# Mutating a minibinder against a Streptomyces FaeA/PapI family transcriptional regulator

Target sequence: MIPSDTRLALIDRATDLVGSHRISPTVLTAFVRHLRRCDLDVREWHLTDDFAASAGMTHYQARPALAQLVHTGLVERTAIQRRINRQDRRLIAYRLAPHDAQEGAGQ

Starting minibinder: DDDDDEDDDDDDDDGVVRAVRRLRRLLRRARDPPIAAIVADYIEAKAPAKSKAELERFARFLEFLAEHVYPPNRELRRPLRRYIRRIRRRIRRQ

In silico complex, binder last:
Amino acid sequence: MIPSDTRLALIDRATDLVGSHRISPTVLTAFVRHLRRCDLDVREWHLTDDFAASAGMTHYQARPALAQLVHTGLVERTAIQRRINRQDRRLIAYRLAPHDAQEGAGQ
Amino acid sequence: DDDDDEDDDDDDDDGVVRAVRRLRRLLRRARDPPIAAIVADYIEAKAPAKSKAELERFARFLEFLAEHVYPPNRELRRPLRRYIRRIRRRIRRQ
Repeated sequence: MIPSDTRLALIDRATDLVGSHRISPTVLTAFVRHLRRCDLDVREWHLTDDFAASAGMTHYQARPALAQLVHTGLVERTAIQRRINRQDRRLIAYRLAPHDAQEGAGQ
Repeated sequence: DDDDDEDDDDDDDDGVVRAVRRLRRLLRRARDPPIAAIVADYIEAKAPAKSKAELERFARFLEFLAEHVYPPNRELRRPLRRYIRRIRRRIRRQ
């Protein structure tokens, strides 16, 4: 579950990025909708289709949205290996960037 | 386009609290995406914002909600726009 102050900071940062035209308002909407899915496990990796489902958009719309989120640092991406149709496939996965621990770090 | 231009005279913290309570109630009734709880928590946390920069960010987020998350919902759109005007007035007074 995402701590409340972390969620507020993520929304603040994403809102600033819209104001500076680093992400579109559509991408902000998708990101905020996706944050609810991330409450289940903040370190979970999501495929493009997982993000699309939670964000309420198509796979085609989700690809450029995730690219903007990665480029601006709200989301990180990696390659994972997953078995699909009895074949190991290299897939790209996404999760929230590890950002919350650095805000106001007294320790 | 039947806009009710009724404003509270009161731009102080009590007026802001009443506006936030109204927005939270309307968000709970909206047939909107499952972000309603996140949005309501954000609005409550930002309502006591004091600095000009904080108020501008808050206004920008509310404008985003009005334009992109709730545009077909006239019940929520009008209160959001009224609240945005209150915040913009506070910014101008600083």

Every structure described here, and every gain, loss or lack of change in binding, was computed rather than measured.

## I38V

In terms of predicted binding, I38V left the binder about on par with its parent, the starting design. Ile38, in helix 2, lay against the target's Arg7, Leu35 and Arg36. The shorter valine kept Arg36 and traded the others for Val32, apparently an even exchange. Ile38 was retained.

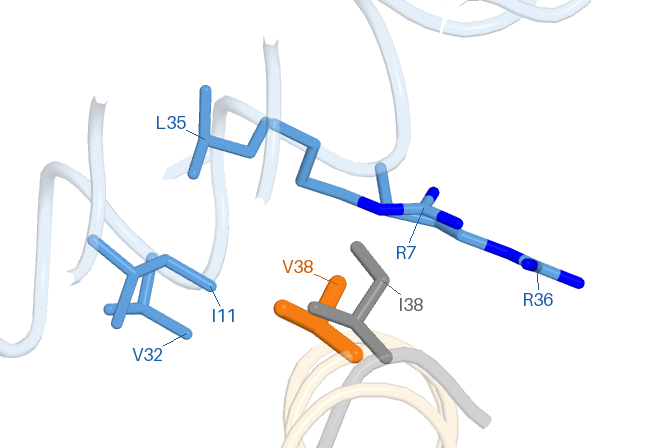
I38V, with the old side chain in gray, the new one in orange, and target residues Arg7, Ile11, Val32, Leu35 and Arg36 in blue. Dashes in these pictures mark polar contacts in a single prediction; the text goes by what most predictions agree on, which may be fewer bonds.

## V69L

With V69L engineered in, the target was predicted to find the binder an essentially unchanged partner. Val69, in helix 3, only grazed the target's Thr29. Leucine also reached the target's Arg33, but both contacts were marginal, and the parent stood.

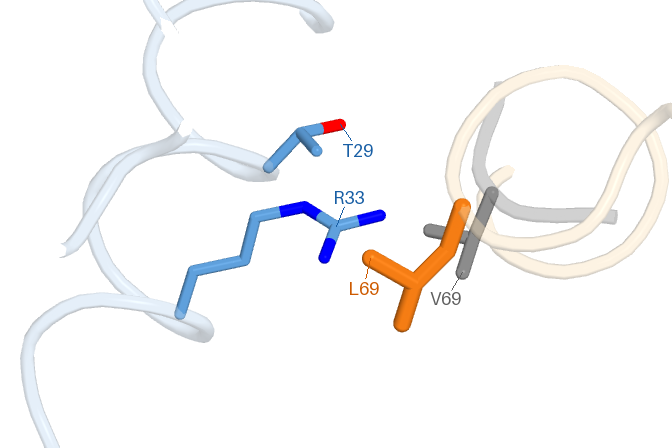
V69L beside target residues Thr29 and Arg33.

## R60S

Computed binding strength for the R60S mutant was lower than for the parent. Arg60, in helix 3, rested on the target's Thr15 and Gly19 and formed a salt bridge with Asp16. The mutant could not be placed reliably, but serine presumably lacked the reach to replace these contacts.

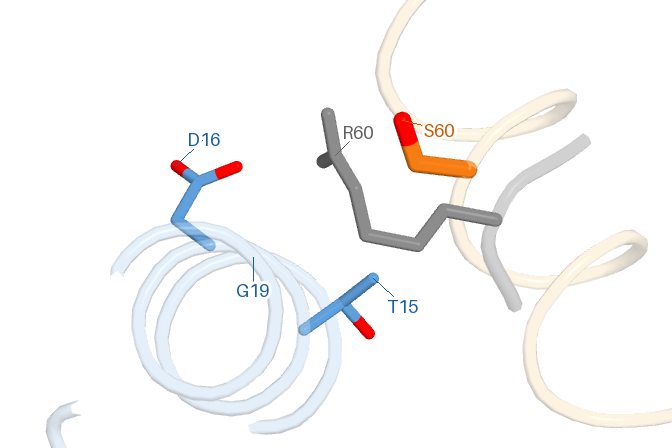
R60S with target residues Thr15, Asp16 and Gly19.

## I38R

With I38R, predicted binding deteriorated relative to the parent. No dependable bound arrangement emerged. Since isoleucine had touched the target's Arg7 and Arg36 as well as Leu35, arginine probably brought a positive charge among like charges, where a nonpolar group had fitted.

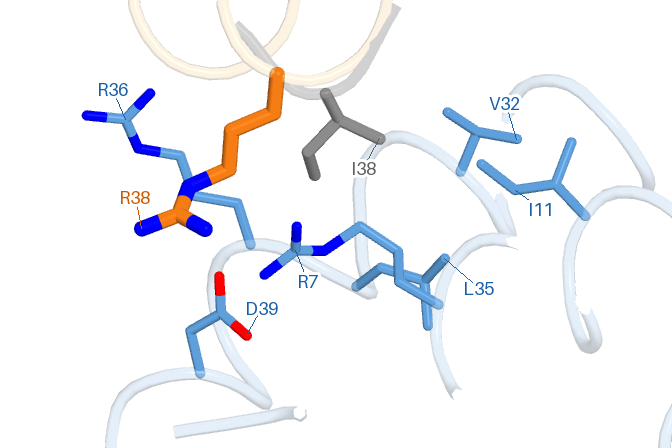
The I38R mutant laid onto the parent's pose, with target residues Arg7, Ile11, Val32, Leu35, Arg36 and Asp39.

## F64G

For binding the target, F64G was predicted to make the binder inferior to the parent. Phe64, in helix 3, covered the target's Leu28 and Thr29. The mutant's placement was uncertain; glycine offers no side chain for packing and may also have weakened the helix.

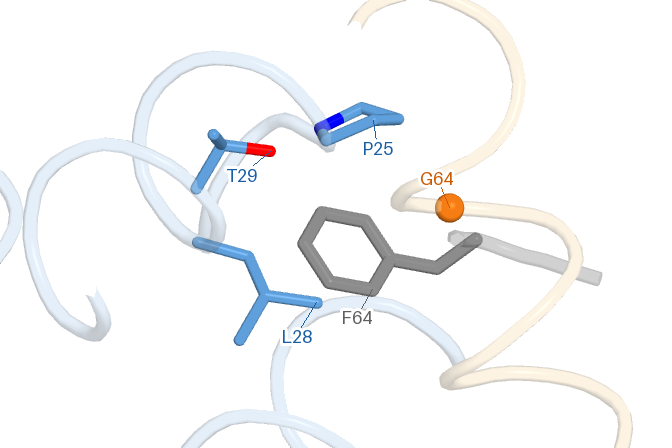
F64G opposite target residues Pro25, Leu28 and Thr29.

## V39A

Once V39A was introduced, the target was expected to find the binder a tighter partner. Neither residue at this helix 2 position touched the target consistently, so contacts did not explain the gain. Alanine favors helices more than valine does and may have steadied the fold. This mutant became the parent.

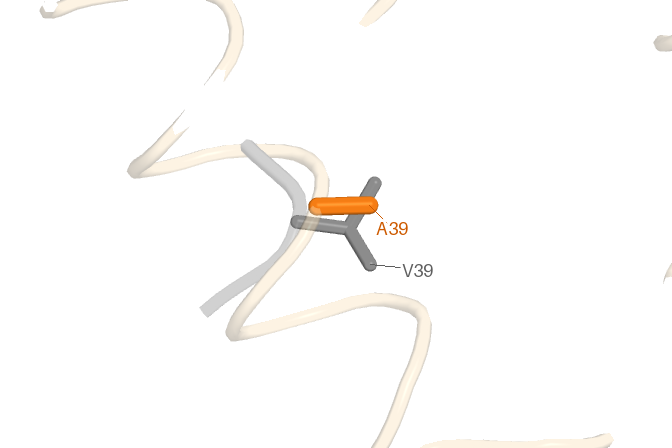
V39A, with no target residue near enough to be drawn.

## D32W

Predicted binding strength for the D32W mutant fell far below that of the parent. Asp32, in a binder loop, had formed a salt bridge with the target's Arg33. Tryptophan gave no trustworthy pose, plausibly because it removed the complementary charge while adding considerable bulk.

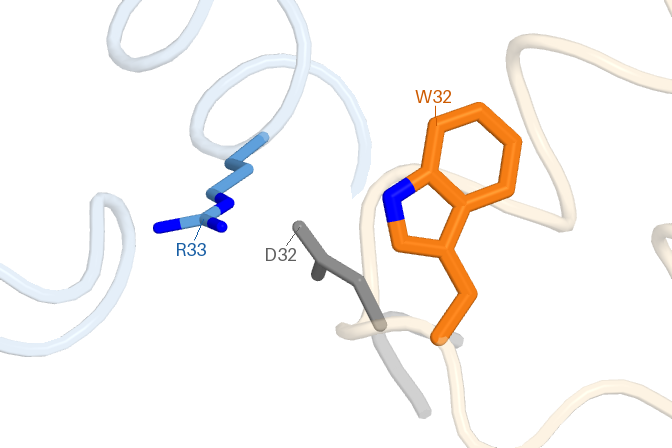
D32W beside the target's Arg33.

## R57Y

For R57Y, modelled binding deteriorated sharply relative to the parent. Arg57, in helix 3, stretched across the target's Asp12, Thr15 and Asp16, pairing its charge with Asp16. The mutant's position was unresolved, but a rigid, neutral ring seemed a poor match for this acidic patch.

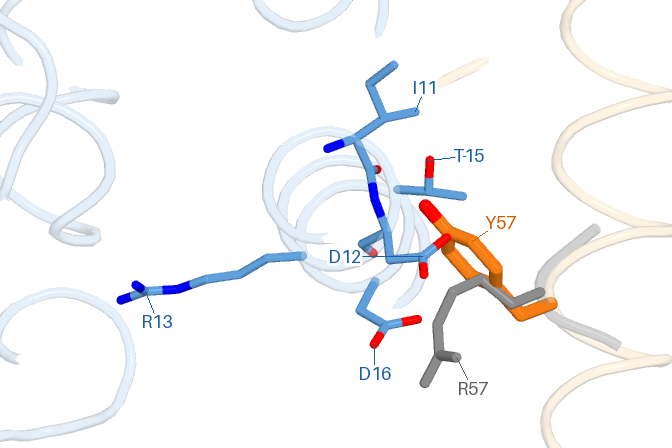
The R57Y mutant laid onto the parent's pose, with target residues Ile11, Asp12, Arg13, Thr15 and Asp16.

## R57Y+R60L

In predicted binding, R57Y+R60L made the binder far inferior to the parent. It replaced both the arginine bridging to the target's Asp16 and the one lying on Thr15 and Gly19, and no convincing complex resulted. Because R57Y alone had already been very damaging, the pair revealed little about Leu60.

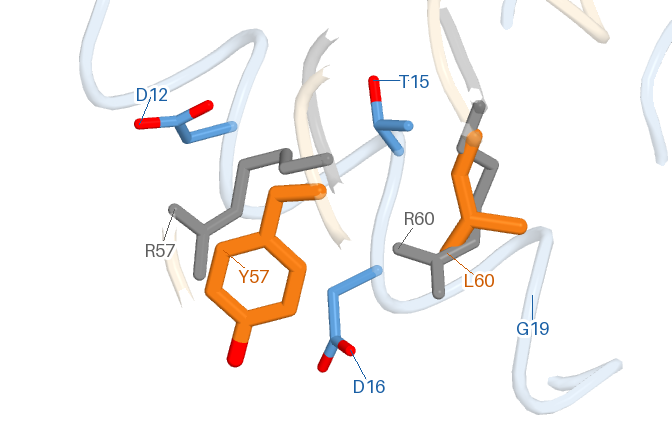
R57Y+R60L with target residues Asp12, Thr15, Asp16 and Gly19.

## K46V

With K46V built in, the target was predicted to find the binder a much looser partner. Lys46, in helix 2, had formed a salt bridge with the target's Asp12. The mutant could not be positioned with confidence. Valine is short and uncharged, so the loss again suggested that the target's aspartates needed positive partners.

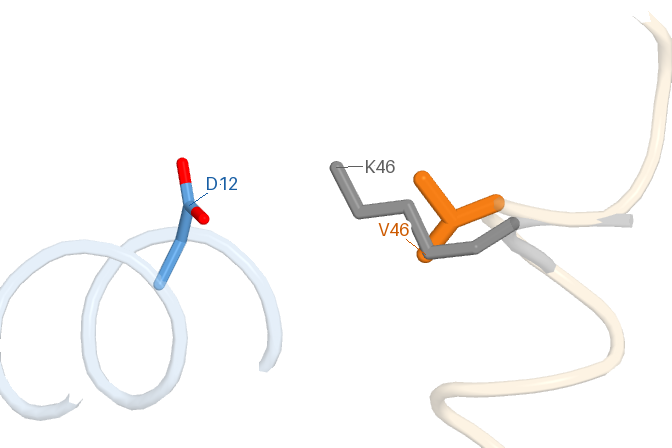
K46V beside the target's Asp12.

## D32H

Modelled binding strength for the D32H mutant was lower than for the parent. The loop's salt bridge to the target's Arg33 disappeared, and histidine made no lasting contact in its place. Together with D32W, this pointed to the negative charge as the useful feature of Asp32.

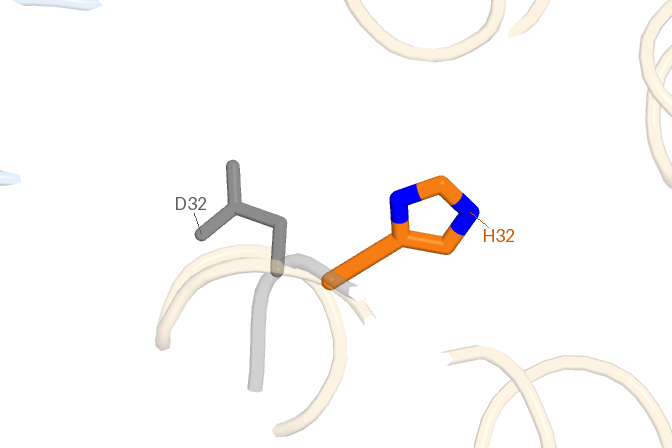
D32H, with the parent laid onto the mutant's pose and no target residue near enough to be drawn.

## F64V

With F64V, predicted binding improved relative to the parent. Valine kept the contact with the target's Leu28 and exchanged Thr29 for Pro25. Elsewhere, the binder's Arg60 gained the target's Val18, and its Val69 settled against the target's Thr29. A compact nonpolar side chain may have let helix 3 sit closer while supplying packing that glycine could not. The mutation was carried forward.

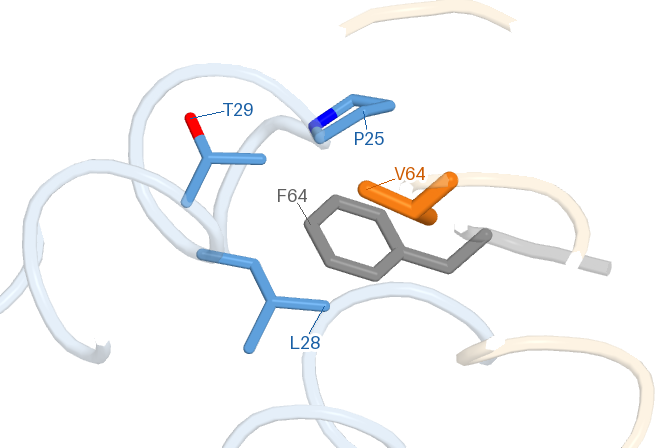
F64V opposite target residues Pro25, Leu28 and Thr29.

## E56R+R60L

As a partner for the target, the E56R+R60L mutant was predicted to be superior to the parent. Position 56, in helix 3, made no persistent target contact before or after. Leu60 kept the target's Thr15 and Val18 but gave up Gly19, while the binder's Arg57 gained a salt bridge to the target's Asp12.

Leucine may have suited the uncharged surface beneath it, and the charge reversal may have favored approach to the aspartates, but neither mutation could be credited separately. Both entered the parent.

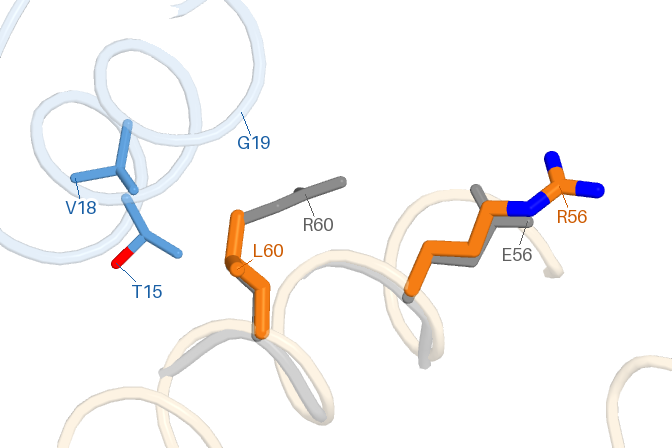
E56R+R60L with target residues Thr15, Val18 and Gly19.

## I35Q

After I35Q, the target was expected to find the binder a looser partner. Ile35, in helix 2, nestled against the target's Thr29 and Val32. Glutamine instead met the target's Arg33, which lost its contact with the binder's Pro34. The polar amide was probably a poor substitute for branched hydrocarbon, and Ile35 stayed.

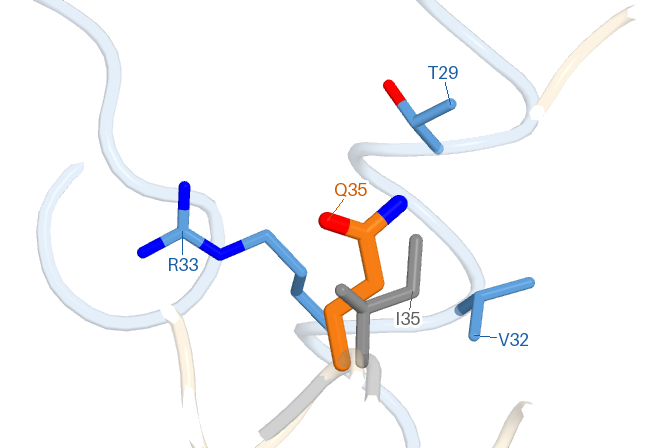
I35Q with target residues Thr29, Val32 and Arg33.

## E44Q

Computed binding strength for the E44Q mutant was higher than for the parent. Neither side chain at this helix 2 position engaged the target steadily, leaving the gain unexplained by contacts. Removing a negative charge might have eased longer-range repulsion. Gln44 was kept.

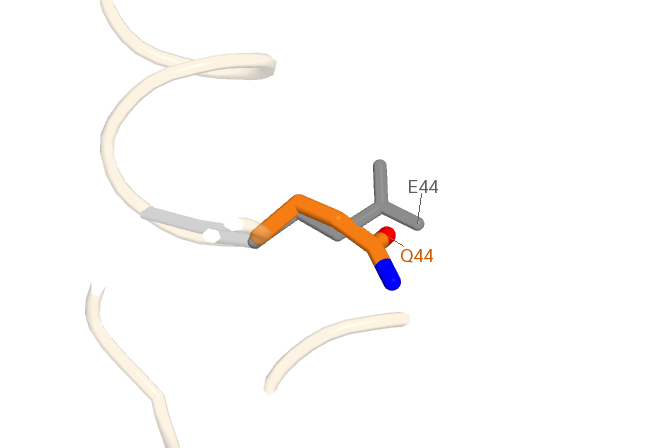
E44Q, with no target residue close enough to be shown.

## A39V+V64F

For the double reversion A39V+V64F, predicted binding deteriorated greatly relative to the parent. Position 39 still had no steady target contact. Phe64 added the target's Val18 to the Pro25 and Leu28 that valine had touched, but the binder's Leu60 lost Val18, and its Pro34 lost the target's Arg33 and Arg36. The larger ring may have disturbed the overall fit, although Val39 could have shared responsibility.

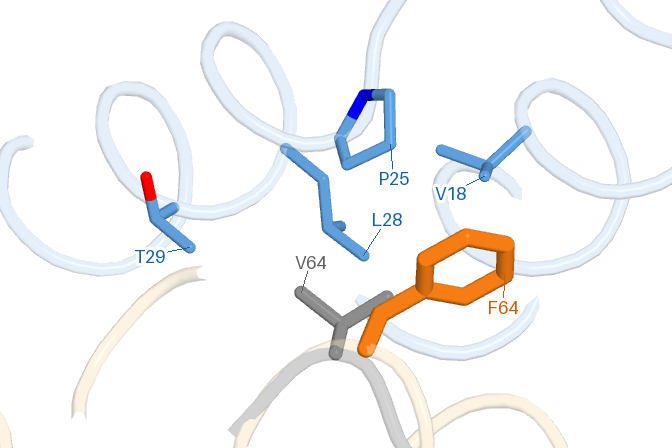
The V64F mutation with target residues Val18, Pro25, Leu28 and Thr29.

## L60R+H68Q

In terms of modelled binding, L60R+H68Q made the binder inferior to the parent. Arg60 kept the target's Thr15 and Val18 and regained Gly19. In helix 3, Gln68 preserved histidine's contact with the target's Pro25 and added a hydrogen bond to Thr26. These added contacts did not account for the decline, and neither mutation was kept.

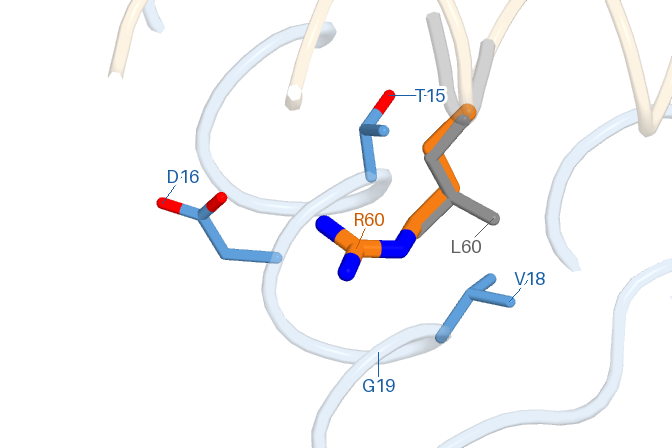
The L60R mutation with target residues Thr15, Asp16, Val18 and Gly19.

## H68Q

With H68Q alone, the target was predicted to find the binder a looser partner than the parent. His68 had leaned on the target's Pro25, whereas glutamine shifted to Thr29. Histidine's flat ring may have fitted the proline better than a flexible amide did. This mutation could therefore have caused the preceding loss, leaving the effect of L60R unsettled.

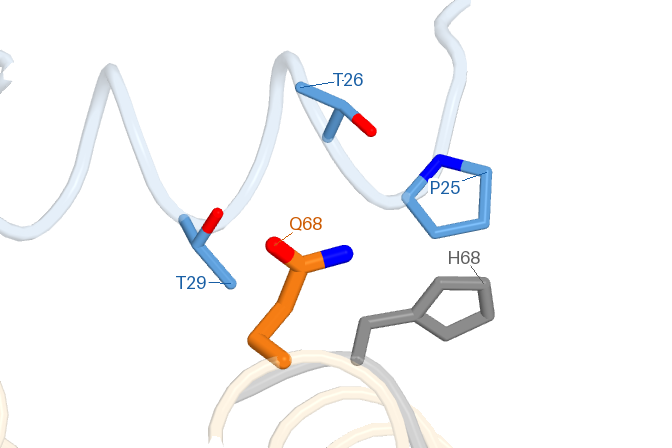
H68Q with target residues Pro25, Thr26 and Thr29.

## V39A+E44Q+E56R+R60L+F64V

The best design carried V39A+E44Q+E56R+R60L+F64V. It was predicted to bind far better than the starting design, and its interface was modelled with confidence.

Final sequence: DDDDDEDDDDDDDDGVVRAVRRLRRLLRRARDPPIAAIAADYIQAKAPAKSKAELRRFALFLEVLAEHVYPPNRELRRPLRRYIRRIRRRIRRQ

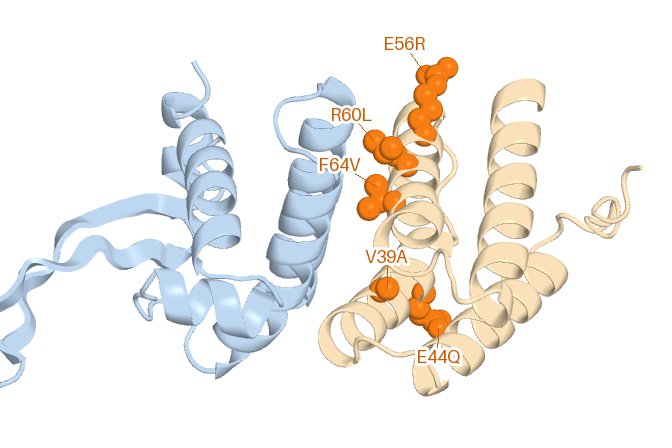
The whole final complex, with the target in pale blue, the binder in pale orange, and side chains that differ from the start as orange spheres.

## What the target wanted from a binder

The predictions favored complementary charges at two sites: the binder's Lys46 and Arg57 facing the target's Asp12 and Asp16 patch, and the binder's Asp32 facing the target's Arg33. Every replacement tried at these positions weakened predicted binding, usually by a large margin.

Elsewhere they favored moderately sized nonpolar side chains. Binder Ile35 and Ile38 covered the target's Thr29, Val32, Leu35 and Arg36, with valine tolerated at 38. Binder Leu60 met the target's Thr15 and Val18, Val64 met its Pro25 and Leu28, and the ring of binder His68 also lay on Pro25. The binder's Tyr42, Ala45 and Phe61 covered the target's Leu8 and Ile11, with Tyr42 hydrogen-bonded to Asp12, though these were never varied. Outside the contact surface, alanine was preferred at binder position 39 and glutamine at 44, while Arg56 was supported only together with Leu60.

The predictions disfavored glutamine at binder positions 35 and 68, arginine at 38 and serine at 60. At position 64 they favored a middle size, since glycine seemed to offer too little side chain and phenylalanine too much.